Engineer: We have an 87-residue minibinder against the large ribosomal subunit protein eL8.

Target: MAIYVKFQTPKEVQDLAYDLVEKARDTGKISKGANEVTKQVERGQAKLVVMAEDISPEEILAHMPVLCEEKNIPYAYVSSKDELGTSAGLHISTAAVAVLNPGKDKTTLETLVKKTSELKEQ

Starting design: SAEELFRRVRRDFIRIVELFLKRIEKVAGEGDEPEARRLLRFYRLFIYYYRAFREMERNRELSERELRRILAVLRVFEEKLMEWGDQ

Predicted complex (target, then binder):
């Protein structure tokens, strides 16, 4: 596992994360990219952070779990930076996405927060 | 106050992370793989140091003197990083 991946995420949970990113993009608000996500986490604006597990060099996201823990912001992992980029509406990959507002999909956000909290405690 | 010092520690941490990531991107773009690897190892040390500080702070309340020492160590990391870019 990459140094920033703190727990293994089942495929079904990853699919929820991709879905939430898409729906928050369409009906809510997201931020995209490691730098913008870092700023939103530091500002306390992120409701959830989604990170790709396949980032190289992996050190680019080394700070993100630490910062999220400090700010009590939940975080989740997905396997593919390319899929995460597509879910965020990009033509390129992205390392991370912050959900600032889930829009109409508050239920998926709540489910992801619960599931990632359970995975983190294992 | 200890609260003010802790906020400064967090702010300095974020600023130094941004400096690291910009420097790593620049060195990687220049194609100097050995230098990029050295910089990534230095960044790992910085993150491990901050994480150790946070674990200690969770276990007990740190004094203002201890927080000032942490700020001084963060400054050392920043200064070494700035010298890195000057060479």
């Amino acid at each position: 596992m990459a140094i920033y991946v703190k727990f293994q995420t089942p495929k079904e949970v990853q699919d929820l994360a991709y879905d939430l990113v898409e729906k928050a993009r369409d009906t809510g608000k997201i931020s995209k990219g490691a730098n913008e996500v870092t700023k939103q986490v530091e500002r306390g604006q992120a409701k959830l952070v989604v990170m790709a597990e396949d980032i190289s060099p992996e050190e680019i996201l080394a700070h993100m779990p630490v910062l999220c823990e400090e700010k009590n912001i939940p975080y989740a992992y997905v396997s593919s930076k390319d899929e995460l980029g597509t879910s965020a509406g990009l033509h390129i990959s992205t390392a991370a996405v912050a959900v600032l507002n889930p829009g109409k999909d508050k239920t998926t956000l709540e489910t992801l927060v619960k599931k990632t909290s359970e995975l983190k405690e294992q | 106050s200890a609260e003010e010092l802790f906020r400064r520690v967090r702010r300095d941490f974020i600023r130094i992370v941004e400096l690291f990531l910009k420097r790593i991107e620049k060195v990687a773009g220049e194609g100097d793989e050995p230098e990029a690897r050295r910089l990534l190892r230095f960044y790992r040390l910085f993150i491990y140091y901050y994480r150790a500080f946070r674990e200690m702070e969770r276990n007990r309340e740190l004094s203002e003197r201890e927080l000032r020492r942490i700020l001084a160590v963060l400054r050392v990391f920043e200064e070494k990083l700035m010298e890195w870019g000057d060479q």

How does it sit?

Analyst: Its first two helices lie across a largely helical surface. From helix 1, Ile14, Val17 and Leu21 meet the target's Leu67, His63 and Ile60, respectively. From helix 2, Tyr43 hydrogen-bonds to target His63, while Ile47 and Tyr50 cover target Ala62 and Val66. Binder arginines 10, 44 and 54 form salt bridges with target glutamates. Every structure and binding verdict here is a prediction from a modeled interface, not a measurement.

Engineer: Tell me if Phe20Tyr, Leu40Asn and Tyr50Phe together compromise binding.

Analyst: They don't; predicted binding strengthens, and this variant becomes the template. Tyr20 reaches target Glu59, which Phe20 did not hold, and Asn40 keeps leucine's contacts with target Pro57 and Glu59. Phe50 gives up the hydrogen bond to target Glu70 but stays on target Val66, a suitably nonpolar partner. Elsewhere, Tyr43 loses its hydrogen bond and Arg54 switches from target Glu70 to Glu69. No substitution can be credited alone.

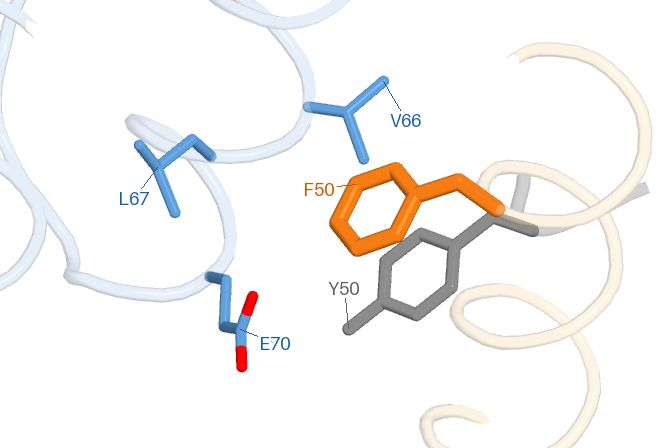
Tyr50Phe beside target Val66, Leu67 and Glu70, with the old side chain gray, the new one orange and target residues blue. These views use one predicted model apiece and draw its polar contacts as dashes; some don't hold up in repeat predictions, and the text doesn't count them.

Engineer: What do Ile14Met, Val17Ile and Arg51Glu do to the strength of the complex?

Analyst: They strengthen it in the model, and all carry forward. Met14 still touches target Glu42 and Leu67, and the larger Ile17 stays against target His63. Arg51 sat near the target's positive Lys6, so Glu51, resting on target Val66, may relieve a repulsion. Tyr43 also regains its hydrogen bond.

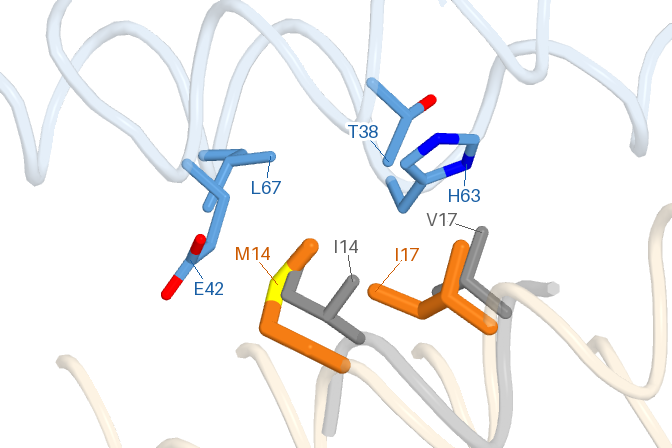
Ile14Met and Val17Ile with target Thr38, Glu42, His63 and Leu67.

Engineer: True or false: relative to the template, Arg10Trp, Ile17Leu, Tyr20Lys and Phe50Met would favor binding.

Analyst: False; they are predicted to disfavor it heavily, so the template stays. The model cannot place this variant reliably, leaving only the old contacts to interpret. Tryptophan cannot replace Arg10's salt bridge to target Glu70, and the side chains meeting target Glu59, His63 and Val66 all change shape too.

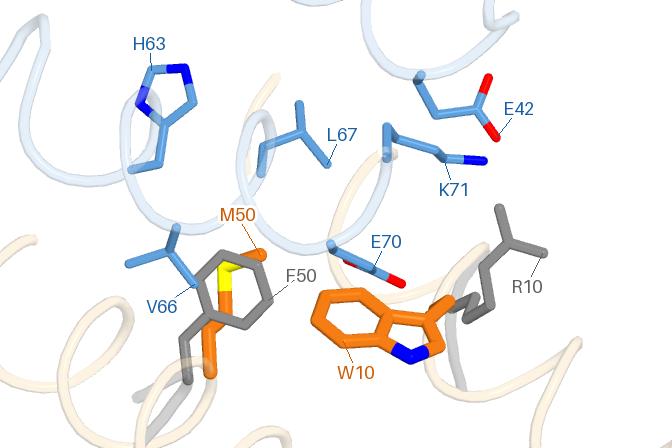
Arg10Trp and Phe50Met laid onto the template's pose, near target Glu42, His63, Val66 and Glu70.

Engineer: What is your best estimate for Ile47Val: does it strengthen, weaken or preserve binding?

Analyst: Strengthens, by this estimate, and it joins the template. Valine keeps isoleucine's contacts with target Ala62 and His63, while Tyr43 now lies against that histidine as well as hydrogen-bonding to it. Removing a methyl group may let the helix settle more snugly.

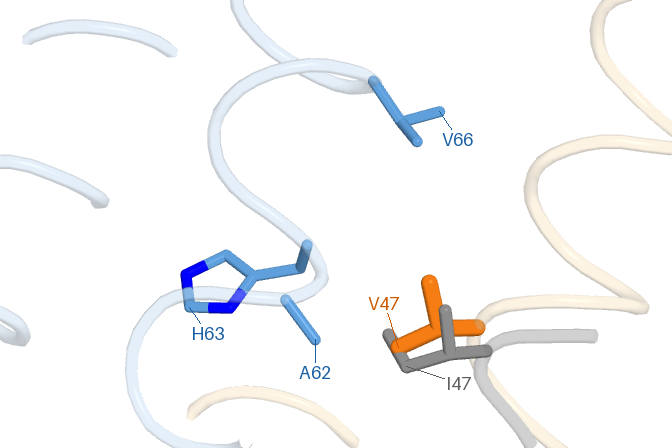
Ile47Val facing target Ala62, His63 and Val66.

Engineer: Is binding lower or higher after Tyr20Met, Leu21Phe, Glu51Ala and Arg54Glu?

Analyst: Much lower, as predicted, with no dependable docking; none is kept. Leu21 fits among target Ala34, Asn35, Ile60 and His63, where phenylalanine may be too bulky. Glu54 would bring a negative charge toward target Glu70. The contacts of Tyr20 with target Glu59 and Glu51 with target Val66 are also at stake, so the cause is unresolved.

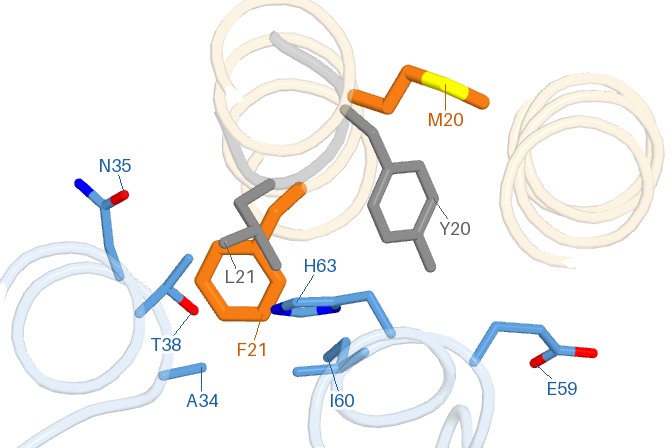
Leu21Phe and Tyr20Met overlaid on the template's pose, with target Ala34, Asn35, Glu59, Ile60 and His63.

Engineer: Do Met14Gly, Ile17Val, Asn40Tyr and Arg54Lys render the binder less effective?

Analyst: Yes, far less by prediction, and the template stands. No trustworthy arrangement emerges. Glycine removes the side chain covering target Glu42 and Leu67 and tends to destabilize helices. Valine offers target His63 less surface, and tyrosine might crowd target Pro57. Lysine at least preserves the charge beside target Glu70.

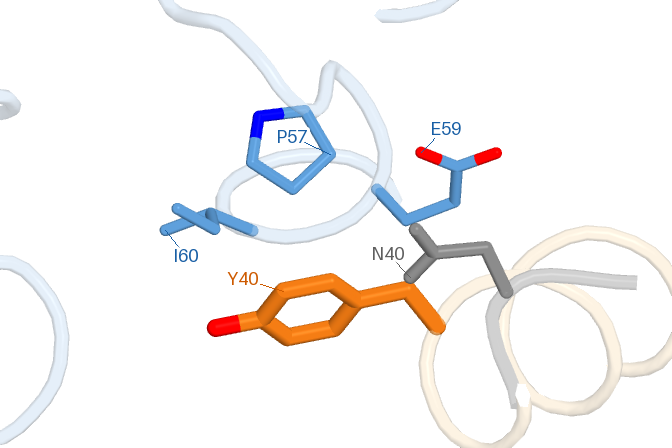
Asn40Tyr near target Pro57, Glu59 and Ile60.

Engineer: Tell me if Arg10Gly, Ile17Val and Val47Thr compromise binding.

Analyst: Yes, modeled binding is badly compromised and the binder's placement becomes uncertain, so they are dropped. In the template, Arg10 bridges target Glu42 and Glu70, which glycine cannot do. Threonine puts a hydroxyl where valine meets target Ala62 and His63, and position 17 shrinks again. Any of these could contribute.

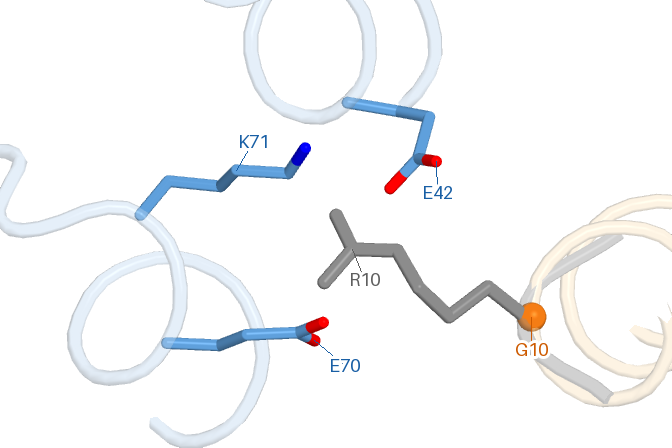
Arg10Gly superimposed on the template's pose, with target Glu42, Glu70 and Lys71.

Engineer: What do Ile16Leu, Glu18Phe, Lys22Asp and Arg54Val do to the complex's strength?

Analyst: They raise its predicted strength, giving a new template. Glu18 only grazed target Asn35 and Lys39, whereas Phe18 lies against both and Thr38. Val54 keeps arginine's contact with target Glu70 and adds Val66, and binder Glu57 now touches that same glutamate. Positions 16 and 22 stay off the interface. Broader nonpolar coverage plausibly helps, though no substitution is isolated.

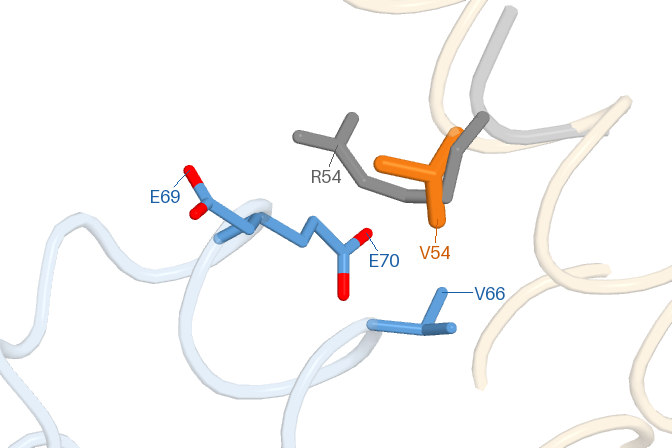
Arg54Val beside target Val66, Glu69 and Glu70.

Engineer: True or false: Arg41Ala, Tyr43Leu and Trp84Ile would improve on the template's binding.

Analyst: False; computed binding falls sharply, with no convincing bound structure, and the template is unchanged. Of these positions, only Tyr43 holds the target, through Glu59 and His63, and leucine cannot make its hydrogen bond. Replacing Arg41 or Trp84 could instead affect the binder's own fold.

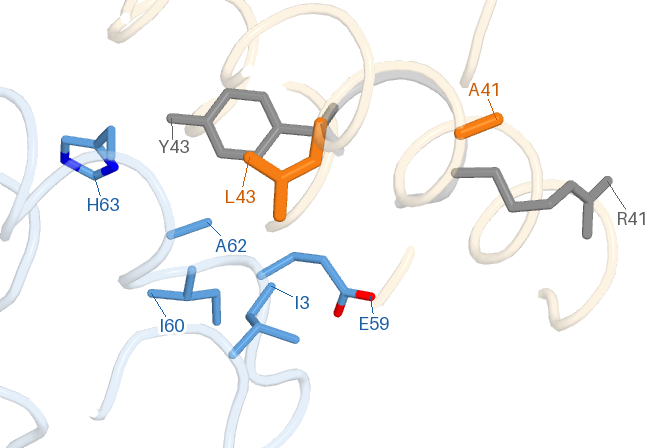
Tyr43Leu and Arg41Ala laid onto the template's pose, near target Ile3, Glu59, Ala62 and His63.

Engineer: Would you estimate that Ile17Met, Glu51Met and Glu57Val strengthen, weaken or preserve binding?

Analyst: They weaken it greatly, by this estimate, and are discarded. The methionines retain their predecessors' contacts with target His63 and Val66, but Val57 lets go of target Glu70. Phe18 also loses target Asn35, and Tyr20 loses target Glu59. Perhaps Met17 shifts helix 1, though these contacts don't fully explain so large a drop.

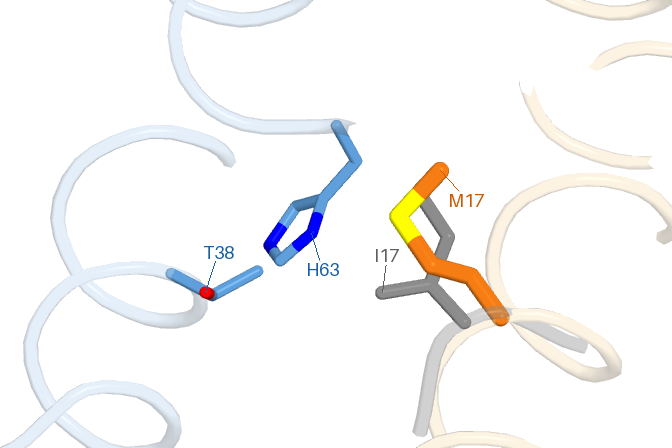
Ile17Met with target Thr38 and His63.

Engineer: Is binding lower or higher after Arg58Lys?

Analyst: Neither; the prediction is essentially the same, so arginine stays. Arg58 forms a salt bridge with target Glu69, while lysine finds no lasting partner. That bridge apparently adds little, as is common for solvent-exposed charge pairs.

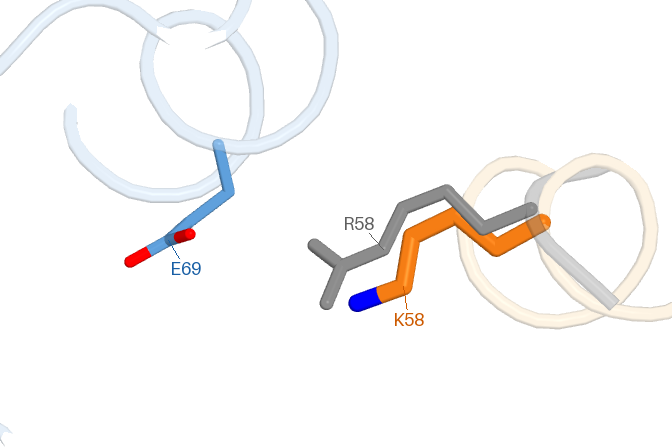
Arg58Lys near target Glu69.

Engineer: Does Tyr43Leu alone render the binder less effective?

Analyst: Yes, much less effective in the model, so tyrosine stays. Leucine still touches target Glu59 but loses the hydrogen bond to target His63. Binder Glu57 slips off target Glu70, and a new contact between Ile24 and target Ile60 doesn't compensate. Tyrosine's ring and hydroxyl seem well matched to this spot, and their loss could suffice to explain the earlier variant containing Leu43.

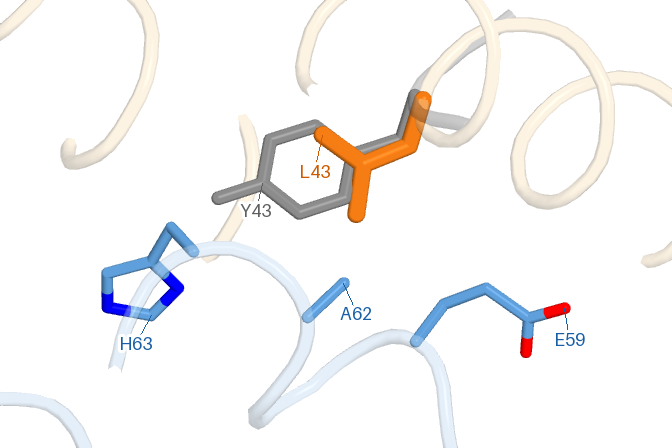
Tyr43Leu with target Glu59, Ala62 and His63.

Engineer: Tell me if Glu51Thr, Phe53Leu and Arg58Met compromise binding.

Analyst: No, predicted binding is intact, but with no gain the template remains. Thr51 keeps the contact with target Val66, and position 53 stays clear of the target. Met58 gives up the salt bridge and merely brushes target Glu69 and Glu70. Ile24 gains target Ile60 while Phe18 loses target Asn35. Position 51 apparently need not be negative.

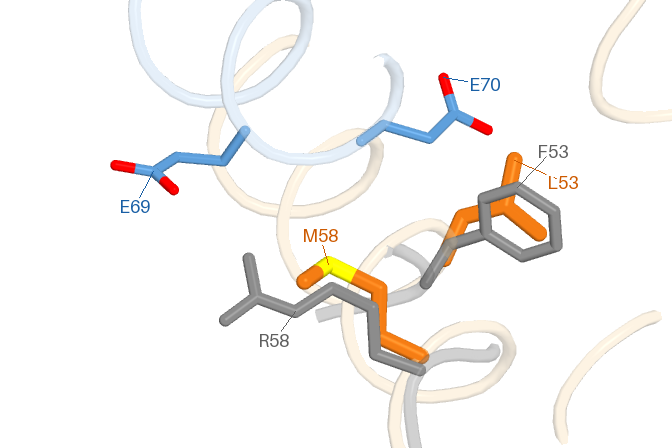
Arg58Met and Phe53Leu, shown with target Glu69 and Glu70.

Engineer: What do Ile17Lys, Glu51Ile and Arg58Lys do to the strength of the complex?

Analyst: They weaken it severely by prediction, leaving no reliable binding geometry, and none carries forward. Arg58Lys was harmless alone, which points toward the other substitutions. Lys17 would put a charge where isoleucine is tucked against target His63, a likely cost, but an effect of Ile51 beside target Val66 cannot be excluded.

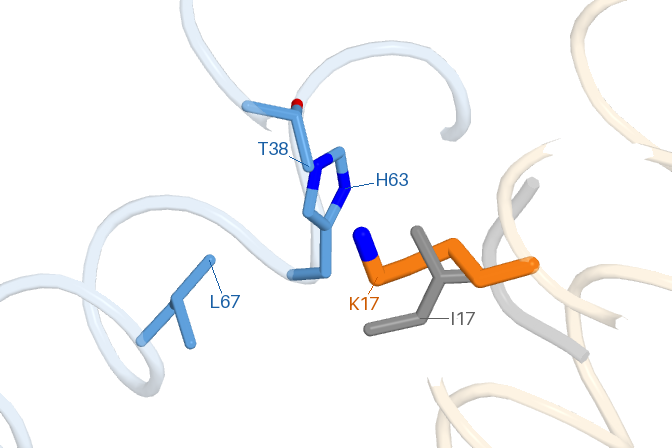
Ile17Lys among target Thr38, His63 and Leu67.

Engineer: True or false: relative to the template, Ala28Met would favor binding.

Analyst: False; modeled binding is about unchanged, so alanine stays. Methionine reaches target Pro57, which alanine does not, while binder Glu57 loses target Glu70. An extra contact at the rim need not bring a net gain.

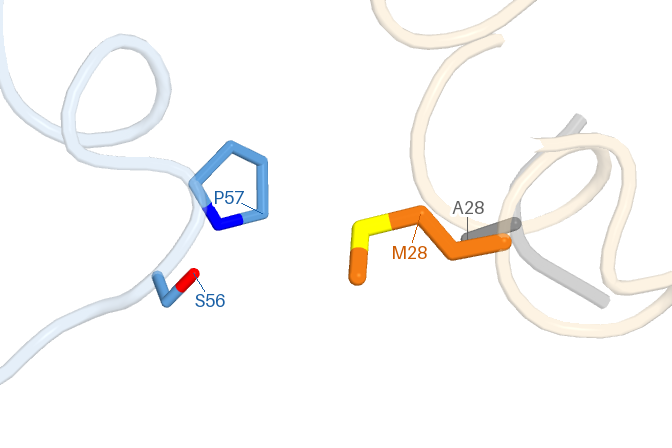
Ala28Met beside target Ser56 and Pro57.

Engineer: And your estimate for Gly85Ala: does it strengthen, weaken or preserve binding?

Analyst: Preserves it, by this estimate, and the template keeps glycine. Alanine generally suits a helix better, but this position is in helix 3, and neither residue engages the target.

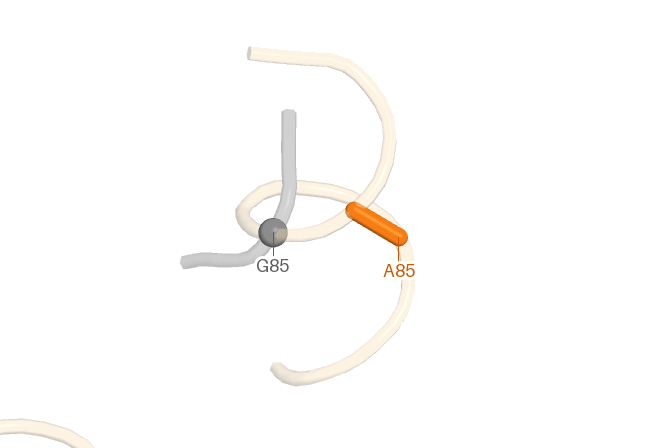
Gly85Ala, with no target residue close enough to be drawn.

Engineer: Which design comes out best overall?

Analyst: The template established by Ile16Leu, Glu18Phe, Lys22Asp and Arg54Val. It also carries Phe20Tyr, Leu40Asn, Tyr50Phe, Ile14Met, Val17Ile, Arg51Glu and Ile47Val. Its interface is confidently modeled, and its predicted binding is far better than the starting design's.

Final design: SAEELFRRVRRDFMRLIFLYLDRIEKVAGEGDEPEARRLNRFYRLFVYYFEAFVEMERNRELSERELRRILAVLRVFEEKLMEWGDQ

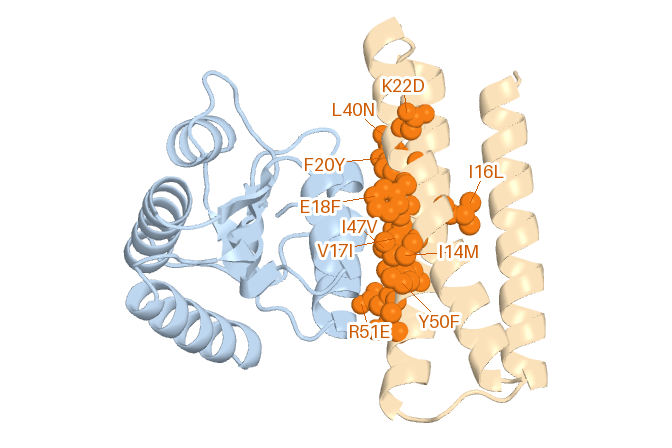
The whole final complex, with the target pale blue, the binder pale orange and side chains that differ from the start as orange spheres.

Engineer: So what does this target want from a binder?

Analyst: The predictions favor a close fit around target His63, with nonpolar cover over neighboring Ile60, Val66 and Leu67. The clearest evidence comes from single substitutions: binder position 43 prefers a hydrogen-bonding tyrosine to leucine, and 47 prefers compact valine to isoleucine.

Support for the rest comes from combined changes and modeled contacts. Binder Met14, Ile17 and Leu21 supply aliphatic packing, Phe50 and Val54 cover target Val66, and Phe18 spreads over target Asn35, Thr38 and Lys39. Tyr20 and Asn40 border target Glu59. Binder Arg10 and Arg44 suit the acidic edges, pairing with target Glu42 and Glu70 and with Glu58 and Glu59, respectively. Binder positions 28, 58 and 85 tolerate the replacements tried.

Above all, the predictions argue against giving up Tyr43. More tentatively, they discourage replacing Arg10 or Ile17, putting glycine at 14, enlarging 21, making 47 polar, or placing a positive charge at 51 near target Lys6 or a negative one at 54 near target Glu70.